Swapping residues in a minibinder against a heptose bisphosphate phosphatase

The surface covered by the binder was a stretch of charged and polar loops beside a helix bearing exposed leucines. It belonged to D,D-heptose 1,7-bisphosphate phosphatase from a Poribacteria bacterium, and the binder was a helical protein of 92 residues. All structures and effects here came from a prediction model rather than measurement, so real binding may differ.

Target sequence: MKAVFLDRDGVINRKLDHDYVKCWDEFEFLPQSLAAICMLTEAEYQLIIVTNQACINKGIISHSQLAEIHRRMIEKIERTDGKICDIYYSPHRPDENSEYRKPKPGMLLQAVTEHNIDISQSYLIGDSLTDILAGRSIGCCSYLIWSGGDFEFPPNLAEDSQPNHVFENLYQATLSIVSES

Starting binder: MSEEDKKIFKDMVETVRKLASDELSKSDVLERMEEILDSMWKFALSNGNSSEIAELLVDLYMIRDNYAEGDFDDEEVREQLRIFEKLLLKNQ

The predicted pose of the binder on its target:
């Protein structure tokens, strides 16, 4: 199965500065993210969300509160003819050193196994080096969303730690993916 | 290592040390971390593609990212910067 692994915050929905999305009222789709998800769905990609949610193990929200946010997110996506195949999240804090939490690849490897994903036909789209490292560690073509923020890629990073391409937003990354398929 | 590169490295180490100990706002800490990342990038350029320098860049980026996302609190980021300082000194 060909897939697109999607980070949630900063890719699908707007990040909150120094904070977590804790309820549906705080969740805001980024411009054209719903259109991009529809286009990827129509191109027959399995869309799989892979997100770090340390807010859970920090005791800020529960698993059931996160599930309610995701239920409403899926509802909106489906109303625009998008389909999310599955959602993987890590509740772990950084200090737990979990293999499941990005940049470690545990969520991606689980999704590959459970959905029989062909990594060579698949993409990862994230907005941070954490996402790129996770995707590159399993040999997945990894795209960075960067909208002119304060991140600059060091040119001497190892090739397998760099994004394969950088796009301004999910919609632009999607245009590139669907033109290649 | 050139004398300019030695000074850049020394200034970088001192900046990390002060950042780990000083009481600064979250935004000031993040701004200072961007300066350290820029200095490390310039240092890496001057000294070629060392795998040790690339790993240090990744380590510092992860500390910054976790703090910016709210995954690290103030004490956690200071502890990580103390660890980073030790790694930095081992690579001079």
């Amino acid at each position: 199965m060909k897939a697109v692994f999607l980070d949630r915050d900063g890719v699908i929905n707007r990040k909150l500065d120094h904070d977590y999305v804790k309820c549906w009222d705080e969740f805001e789709f980024l411009p054209q993210s719903l259109a991009a998800i529809c286009m990827l769905t129509e191109a027959e990609y399995q869309l799989i969300i892979v997100t770090n949610q340390a807010c859970i193990n920090k005791g800020i929200i529960s698993h059931s509160q996160l599930a309610e946010i995701h239920r409403r997110m899926i509802e909106k996506i489906e109303r625009t003819d998008g389909k999310i195949c599955d959602i993987y999240y890590s509740p772990h804090r950084p200090d737990e050193n979990s293999e499941y939490r990005k940049p470690k690849p545990g969520m991606l490897l689980q999704a590959v196994t459970e959905h029989n994903i062909d990594i060579s036909q698949s993409y990862l789209i994230g907005d941070s080096l954490t996402d790129i490292l996770a995707g590159r560690s399993i040999g997945c073509c990894s795209y960075l969303i960067w909208s002119g923020g304060d991140f600059e890629f060091p040119p001497n990073l190892a090739e397998d730690s760099q994004p394969n391409h950088v796009f301004e937003n999910l919609y632009q990354a999607t245009l590139s993916i669907v033109s290649e398929s | 290592m050139s004398e300019e590169d030695k000074k850049i490295f020394k200034d970088m180490v001192e900046t990390v040390r002060k950042l780990a100990s000083d009481e600064l706002s979250k935004s000031d800490v993040l701004e200072r971390m961007e300066e350290i990342l820029d200095s490390m990038w310039k240092f890496a350029l001057s000294n070629g593609n060392s795998s040790e320098i690339a790993e240090l860049l990744v380590d510092l980026y992860m500390i910054r990212d976790n703090y910016a996302e709210g995954d690290f609190d103030d004490e956690e980021v200071r502890e990580q910067l103390r660890i980073f300082e030790k790694l930095l000194l081992k690579n001079q």

At the start, the binder's helix 2 lay against the target's His18, Asp150 and Pro155. Helix 3 and the following loop ran past the target's Leu129, Thr130, Lys15, Tyr20 and Arg101. Every swap below was in the binder, and each mutant was built on the running best and compared with it.

1. Met62→Tyr + Asn66→His was predicted to bind far more weakly, and the model could not place it reliably. In helix 3, Met62 had rested against the target's Pro103, Leu129, Thr130 and Leu133, while Asn66 hydrogen-bonded to the target's Arg101. Rigid rings may have fitted poorly where a flexible chain and a small amide had sat. The starting design remained the running best.

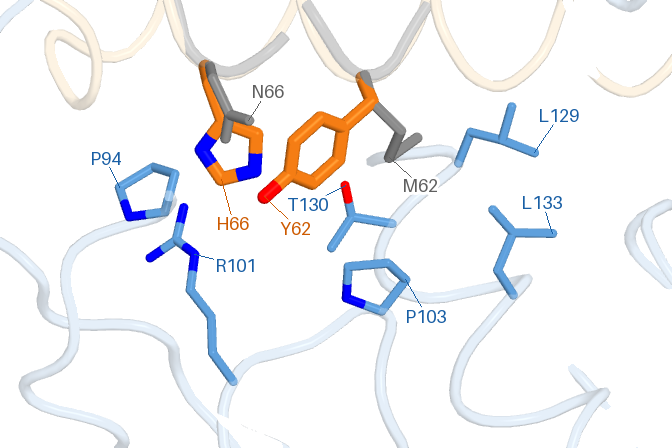
Met62→Tyr + Asn66→His overlaid on the earlier pose near target Arg101, Leu129 and Leu133, with old side chains gray, new ones orange and target residues blue. Throughout, dashed lines are the polar contacts of just the one model drawn; the text counts only contacts that most of the models share.

2. Glu34→Asp + Phe72→Tyr was expected to enhance affinity and became the running best. Glu34 in helix 2 had sat close to the target's Asp150, a pairing of like charges, whereas the shorter Asp only grazed target Phe151. Loop residue 72 lay against target Pro94 with either ring. Relief of repulsion was a plausible explanation, though neither swap was tested alone.

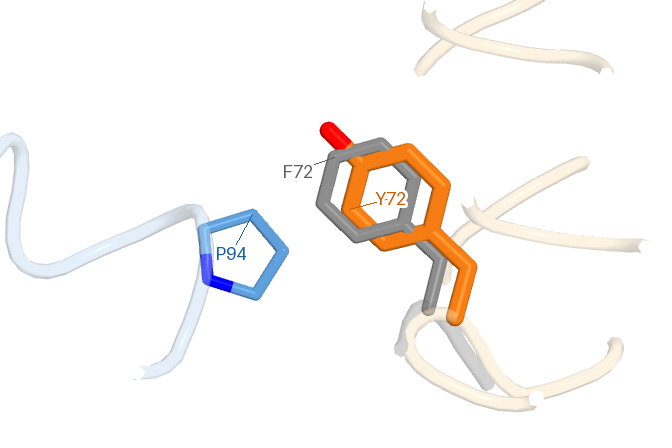
Phe72→Tyr beside target Pro94.

3. With Lys26→Phe + Ala44→Gln + Arg64→Leu + Asp65→His, the binder was predicted to bind much more tightly, and all four swaps were kept. In helix 2, Phe26 covered target Asp17 as well as the His18 that Lys had touched. Gln44 reached target Glu159 and hydrogen-bonded to Ser161, where Ala had made no lasting contact. In helix 3, residue 64 stayed off the target and residue 65 only brushed it.

The binder also shifted, giving up contacts with the target's Phe151, Pro154 and Pro155 through Tyr61 and Trp41. In exchange, its Asp34 hydrogen-bonded to target Trp146 and its Leu37 settled on target Leu129. The gain may have come from this reseating as much as from any one side chain.

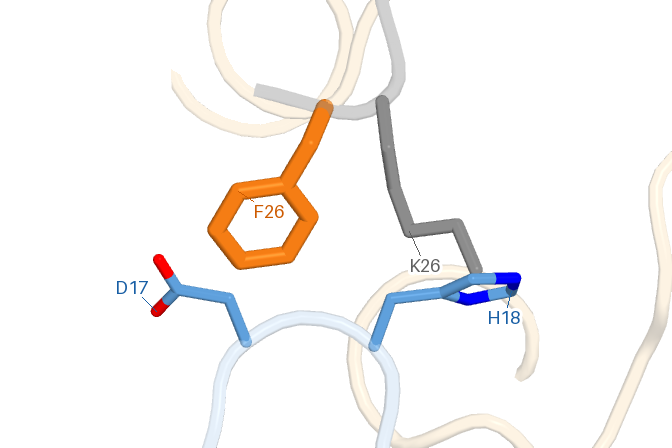
Lys26→Phe near target Asp17 and His18, with the old binder overlaid on the new pose.

4. Gly70→Pro + Asp71→Met was expected to be a far weaker binder, with no dependable placement, and was dropped. Both loop residues had made backbone hydrogen bonds to the target's Tyr20 and Lys58. Asp71 had also formed a side-chain hydrogen bond to Tyr20, touched Pro94 and made a salt bridge with Arg101. Proline restricts the backbone and methionine has no charge, so either could have disrupted this network.

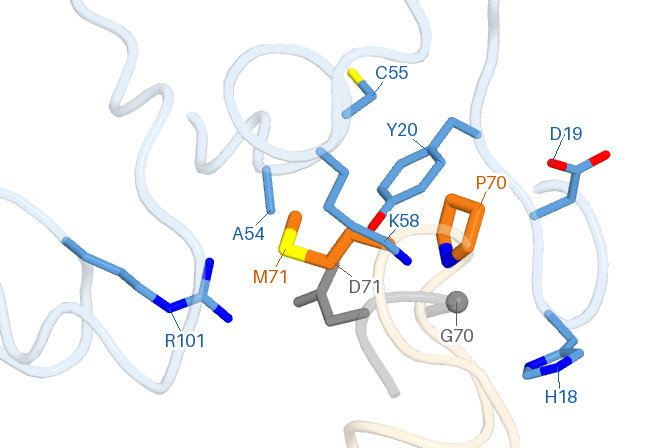
Gly70→Pro + Asp71→Met overlaid on the earlier pose near target Tyr20, Lys58 and Arg101.

5. Glu69→Arg + Asp71→Phe was far inferior by the score and yielded no trustworthy complex. Glu69, at the end of helix 3, had formed a salt bridge with target Lys15, despite lying near target Asp9. Reversing its charge while removing the Asp71 carboxylate probably left both Lys15 and Arg101 of the target without partners. Neither swap was kept.

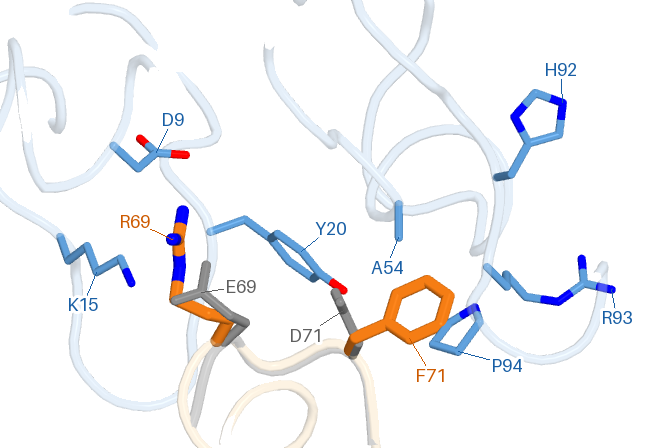
Glu69→Arg + Asp71→Phe overlaid on the earlier pose near target Asp9, Lys15, Tyr20 and Pro94.

6. Leu45→Met + Glu69→Arg was predicted to bind much worse and was discarded. The binder took a different pose, in which Arg69 formed a salt bridge with target Asp127 and lay against Ser128 and Trp146. Met45 in helix 2 lost the contact Leu had made with target Pro154. Asp71 was unchanged this time, which cast suspicion on the charge reversal, and the new salt bridge evidently did not make up for the losses.

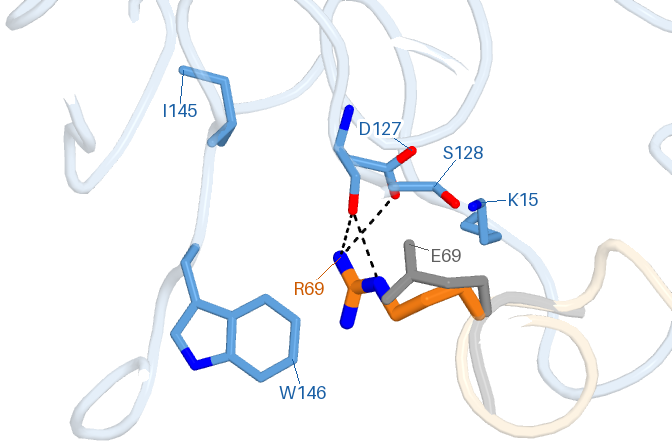
Glu69→Arg near target Lys15, Asp127 and Trp146, with the old binder overlaid on the new pose.

7. Leu37→Arg + Val58→Pro + Ala68→Ile + Asp71→His was expected to reduce affinity sharply, and its position on the target was uncertain. Leu37 had lain against the target's Leu129 and Trp146, an unlikely home for a charge. Val58 had only skimmed the target, but proline there could have distorted helix 3. Ala68 had shared a backbone hydrogen bond with target His18, and His71 lacked the acid for Arg101. With so many possible causes, none could be singled out, and the running best stood.

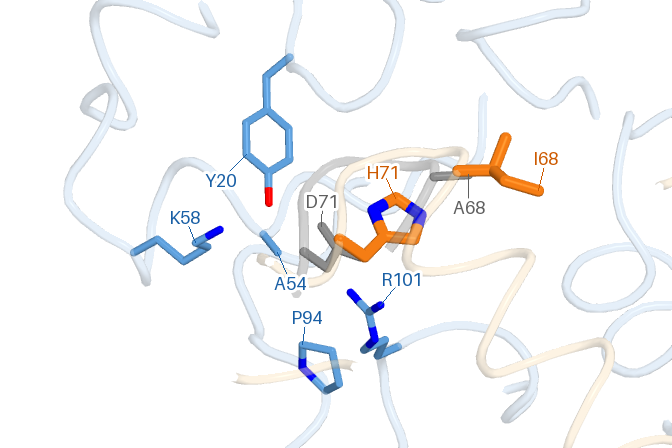
Ala68→Ile + Asp71→His overlaid on the earlier pose near target Tyr20, Lys58 and Arg101.

8. Asp34→Glu + Leu45→Ala left predicted affinity about the same and was not adopted. Glu34 still touched target Trp146 but lost the hydrogen bond, and Ala45 still reached target Pro154. The binder's Trp41 traded contact with target Trp146 for Gln162. In this pose, neither that hydrogen bond nor a large residue 45 seemed essential.

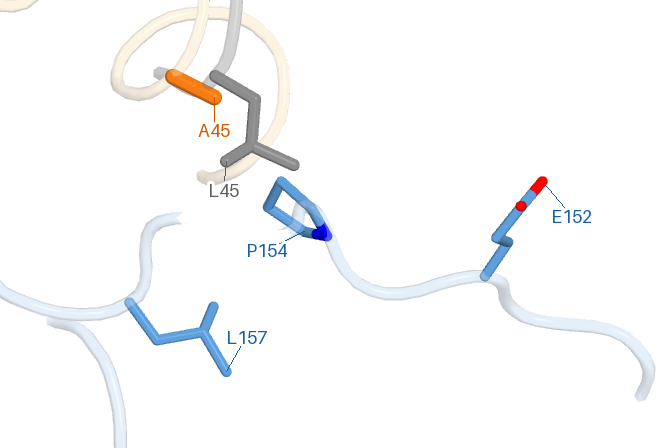
Leu45→Ala near target Glu152, Pro154 and Leu157.

9. Phe26→Tyr + Glu69→Asp was predicted to bind about as well as the running best, which stayed in place. Tyr26 covered the target's Asp17 and His18 as Phe had, and the binder's His65 drew closer to target Ser128. Asp69 kept the salt bridge to target Lys15 without the close approach to Asp9. Taken with the arginine mutants, this suggested that charge mattered more than length at position 69.

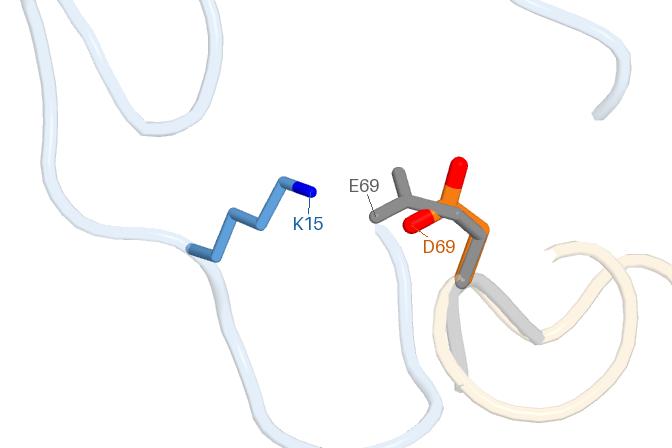
Glu69→Asp beside target Lys15.

10. For Asp38→Met + His65→Leu + Ala68→Gly + Asp71→Ile, the model expected far weaker binding and found no convincing arrangement. Asp38 in helix 2 and His65 had made only glancing contacts, and glycine at 68 could have loosened the helix end that bonded to target His18. Ile71 could not pair with target Arg101. Every replacement of Asp71 had accompanied a large predicted loss, although always alongside other swaps. This mutant was dropped.

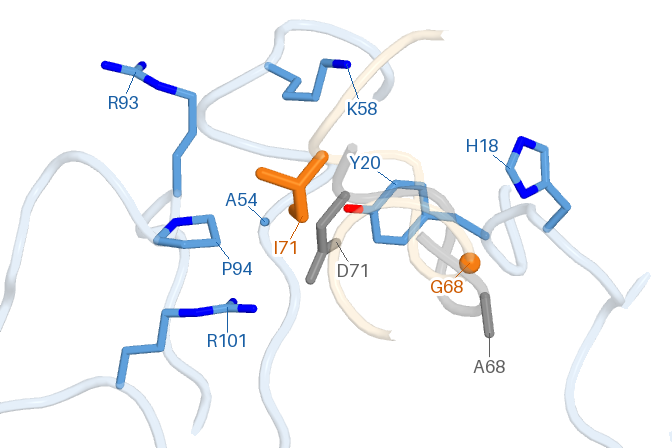
Ala68→Gly + Asp71→Ile near target His18, Tyr20 and Arg101.

11. Leu37→Lys + Tyr72→Gly was expected to be a much weaker binder, could not be docked with confidence and was set aside. It put a charge where leucine had met the target's Leu129 and Trp146, and it removed the ring that had covered target Pro94. Losing nonpolar contact in two separate places was a likely cause.

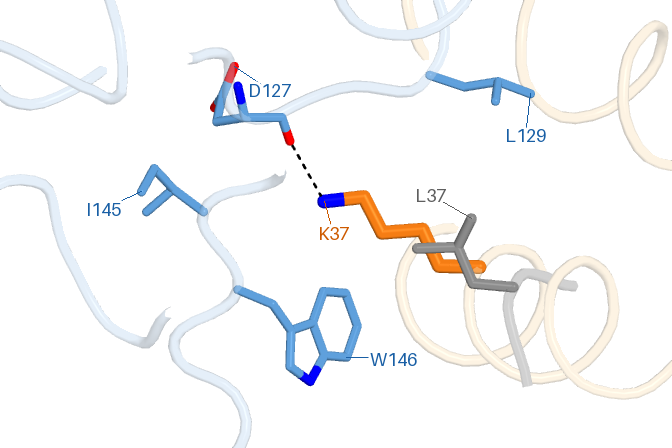
Leu37→Lys near target Asp127, Leu129 and Trp146.

12. Phe26→Leu + His65→Met was predicted to bind more weakly and was not kept. Leu26 held on to target Asp17 but lost His18, while Met65 brushed target Ser128 and Thr130 but no longer Lys15. The binder's Asp34 also lost its hydrogen bond to target Trp146. Since Phe and Tyr had both reached His18, an aromatic ring may have suited position 26 better, though residue 65 could have contributed.

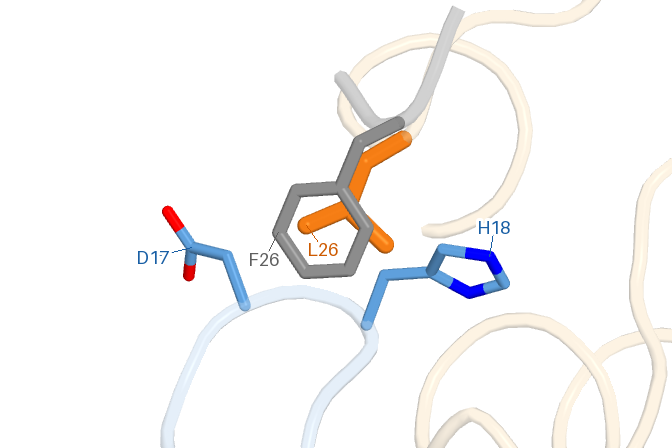
Phe26→Leu beside target Asp17 and His18.

13. Leu37→Glu + Asn66→Gly scored as far inferior and was rejected. Glu37 left target Leu129 and scarcely reached Trp146, and Gly66 gave up both the contact with target Pro94 and the hydrogen bond to Arg101. The binder's Trp41 picked up Leu129, while its Asp34 lost the bond to Trp146. Charges of either sign at 37 had now appeared in poorly scoring mutants, consistent with a need for a nonpolar side chain there.

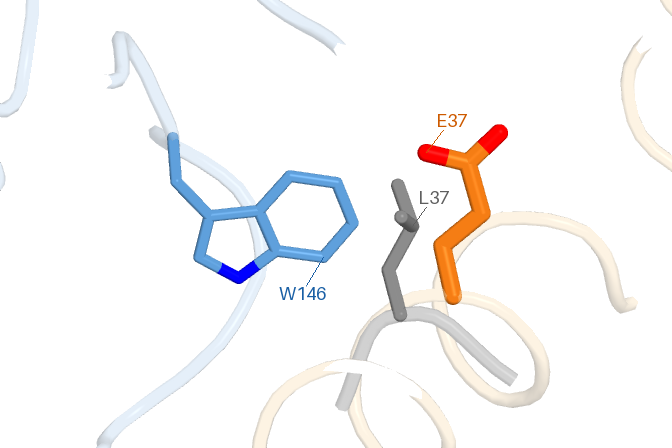
Leu37→Glu near target Trp146, with the old binder overlaid on the new pose.

14. Gln44→Thr + Val58→Ala + His65→Arg + Tyr72→Phe was predicted to bind far worse, with no reliable binding geometry, and was dropped. Threonine was probably too short to keep the links from Gln44 to target Glu159 and Ser161, and Arg65 may have put a long cation too near target Lys15. Val58 had made only light contact, and Phe72 had already lain against target Pro94 in the starting design. The contacts did not identify a single cause.

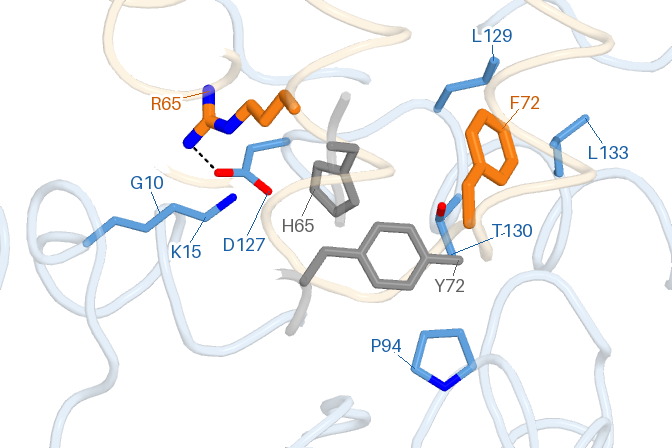
His65→Arg + Tyr72→Phe near target Lys15, Pro94, Asp127 and Thr130.

15. Leu30→Lys + Trp41→Phe was expected to enhance affinity and became the running best. Residue 30 in helix 2 had no lasting target contact before or after. Trp41 had sat among the target's Leu144, Trp146, Phe151, Phe153 and Pro163, and Phe kept all of these while adding Leu129. The binder's Leu45 gained contact with target Phe151, while its Asp34 lay less closely on Trp146 but kept the hydrogen bond. The smaller ring may have fitted this hydrophobic patch better, although it was not tested without Lys30.

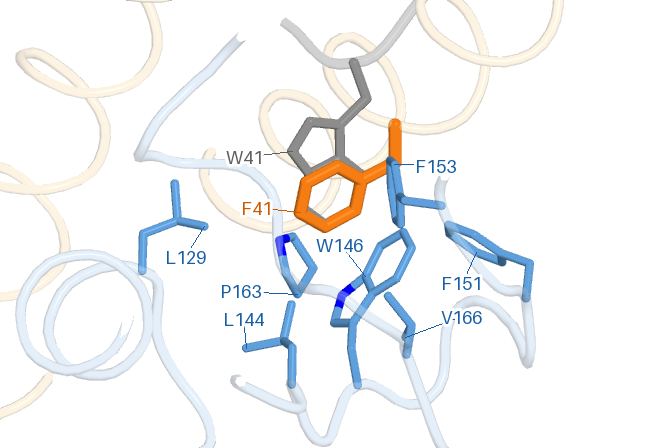
Trp41→Phe among target Leu129, Leu144, Trp146, Phe151, Phe153 and Pro163.

16. Phe26→Tyr + Met40→Asp + Phe41→Gly + Gln44→His was predicted to bind much more weakly and was discarded. The binder shifted, and none of the four new residues held on to the target. Met40 had touched target Leu129, Phe41 had filled the hydrophobic patch, and Gln44 had by then rested on target Gln162. The binder's Leu37 and Asp34 lost their contacts too. Tyr26 had been tolerated earlier, so stripping the nonpolar face of helix 2 was the likelier cause.

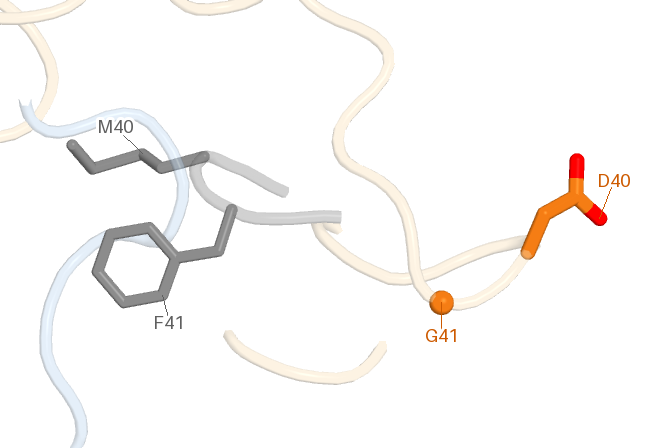
Met40→Asp + Phe41→Gly, with the old binder overlaid on the new pose and no target residue near enough to draw.

The best design overall was mutant 15, which had a confidently modelled interface and was predicted to bind far more tightly than the start. It carried Lys26→Phe + Leu30→Lys + Glu34→Asp + Trp41→Phe + Ala44→Gln + Arg64→Leu + Asp65→His + Phe72→Tyr.

Final binder: MSEEDKKIFKDMVETVRKLASDELSFSDVKERMDEILDSMFKFQLSNGNSSEIAELLVDLYMILHNYAEGDYDDEEVREQLRIFEKLLLKNQ

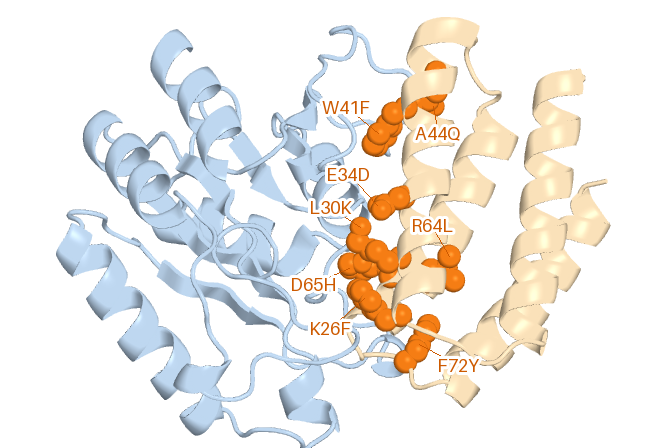
The final complex, with the target pale blue, the binder pale orange and side chains that differ from the start shown as orange spheres.

The predictions favored a binder that served two kinds of surface, though the evidence for each position came from combined swaps. The target's hydrophobic patch around Leu129, Trp146, Phe151 and Phe153 called for nonpolar binder residues: Phe41 at its center, Leu37 and Met40 alongside, and Met62 reaching to target Leu133. The target's polar loops called for an acid at binder position 69 for Lys15, Asp71 and Asn66 for Arg101, and a Gly70 and Asp71 backbone free to bond with Tyr20 and Lys58.

At the edges, the predictions favored Phe or Tyr at binder position 26 over target His18 and a ring at 72 over target Pro94, while positions 34 and 45 allowed some variation. The things to avoid were charges at 37 or 40, loss of the ring at 41, arginine at 69, proline in helix 3 or at 70, and replacing Asn66 or Asp71.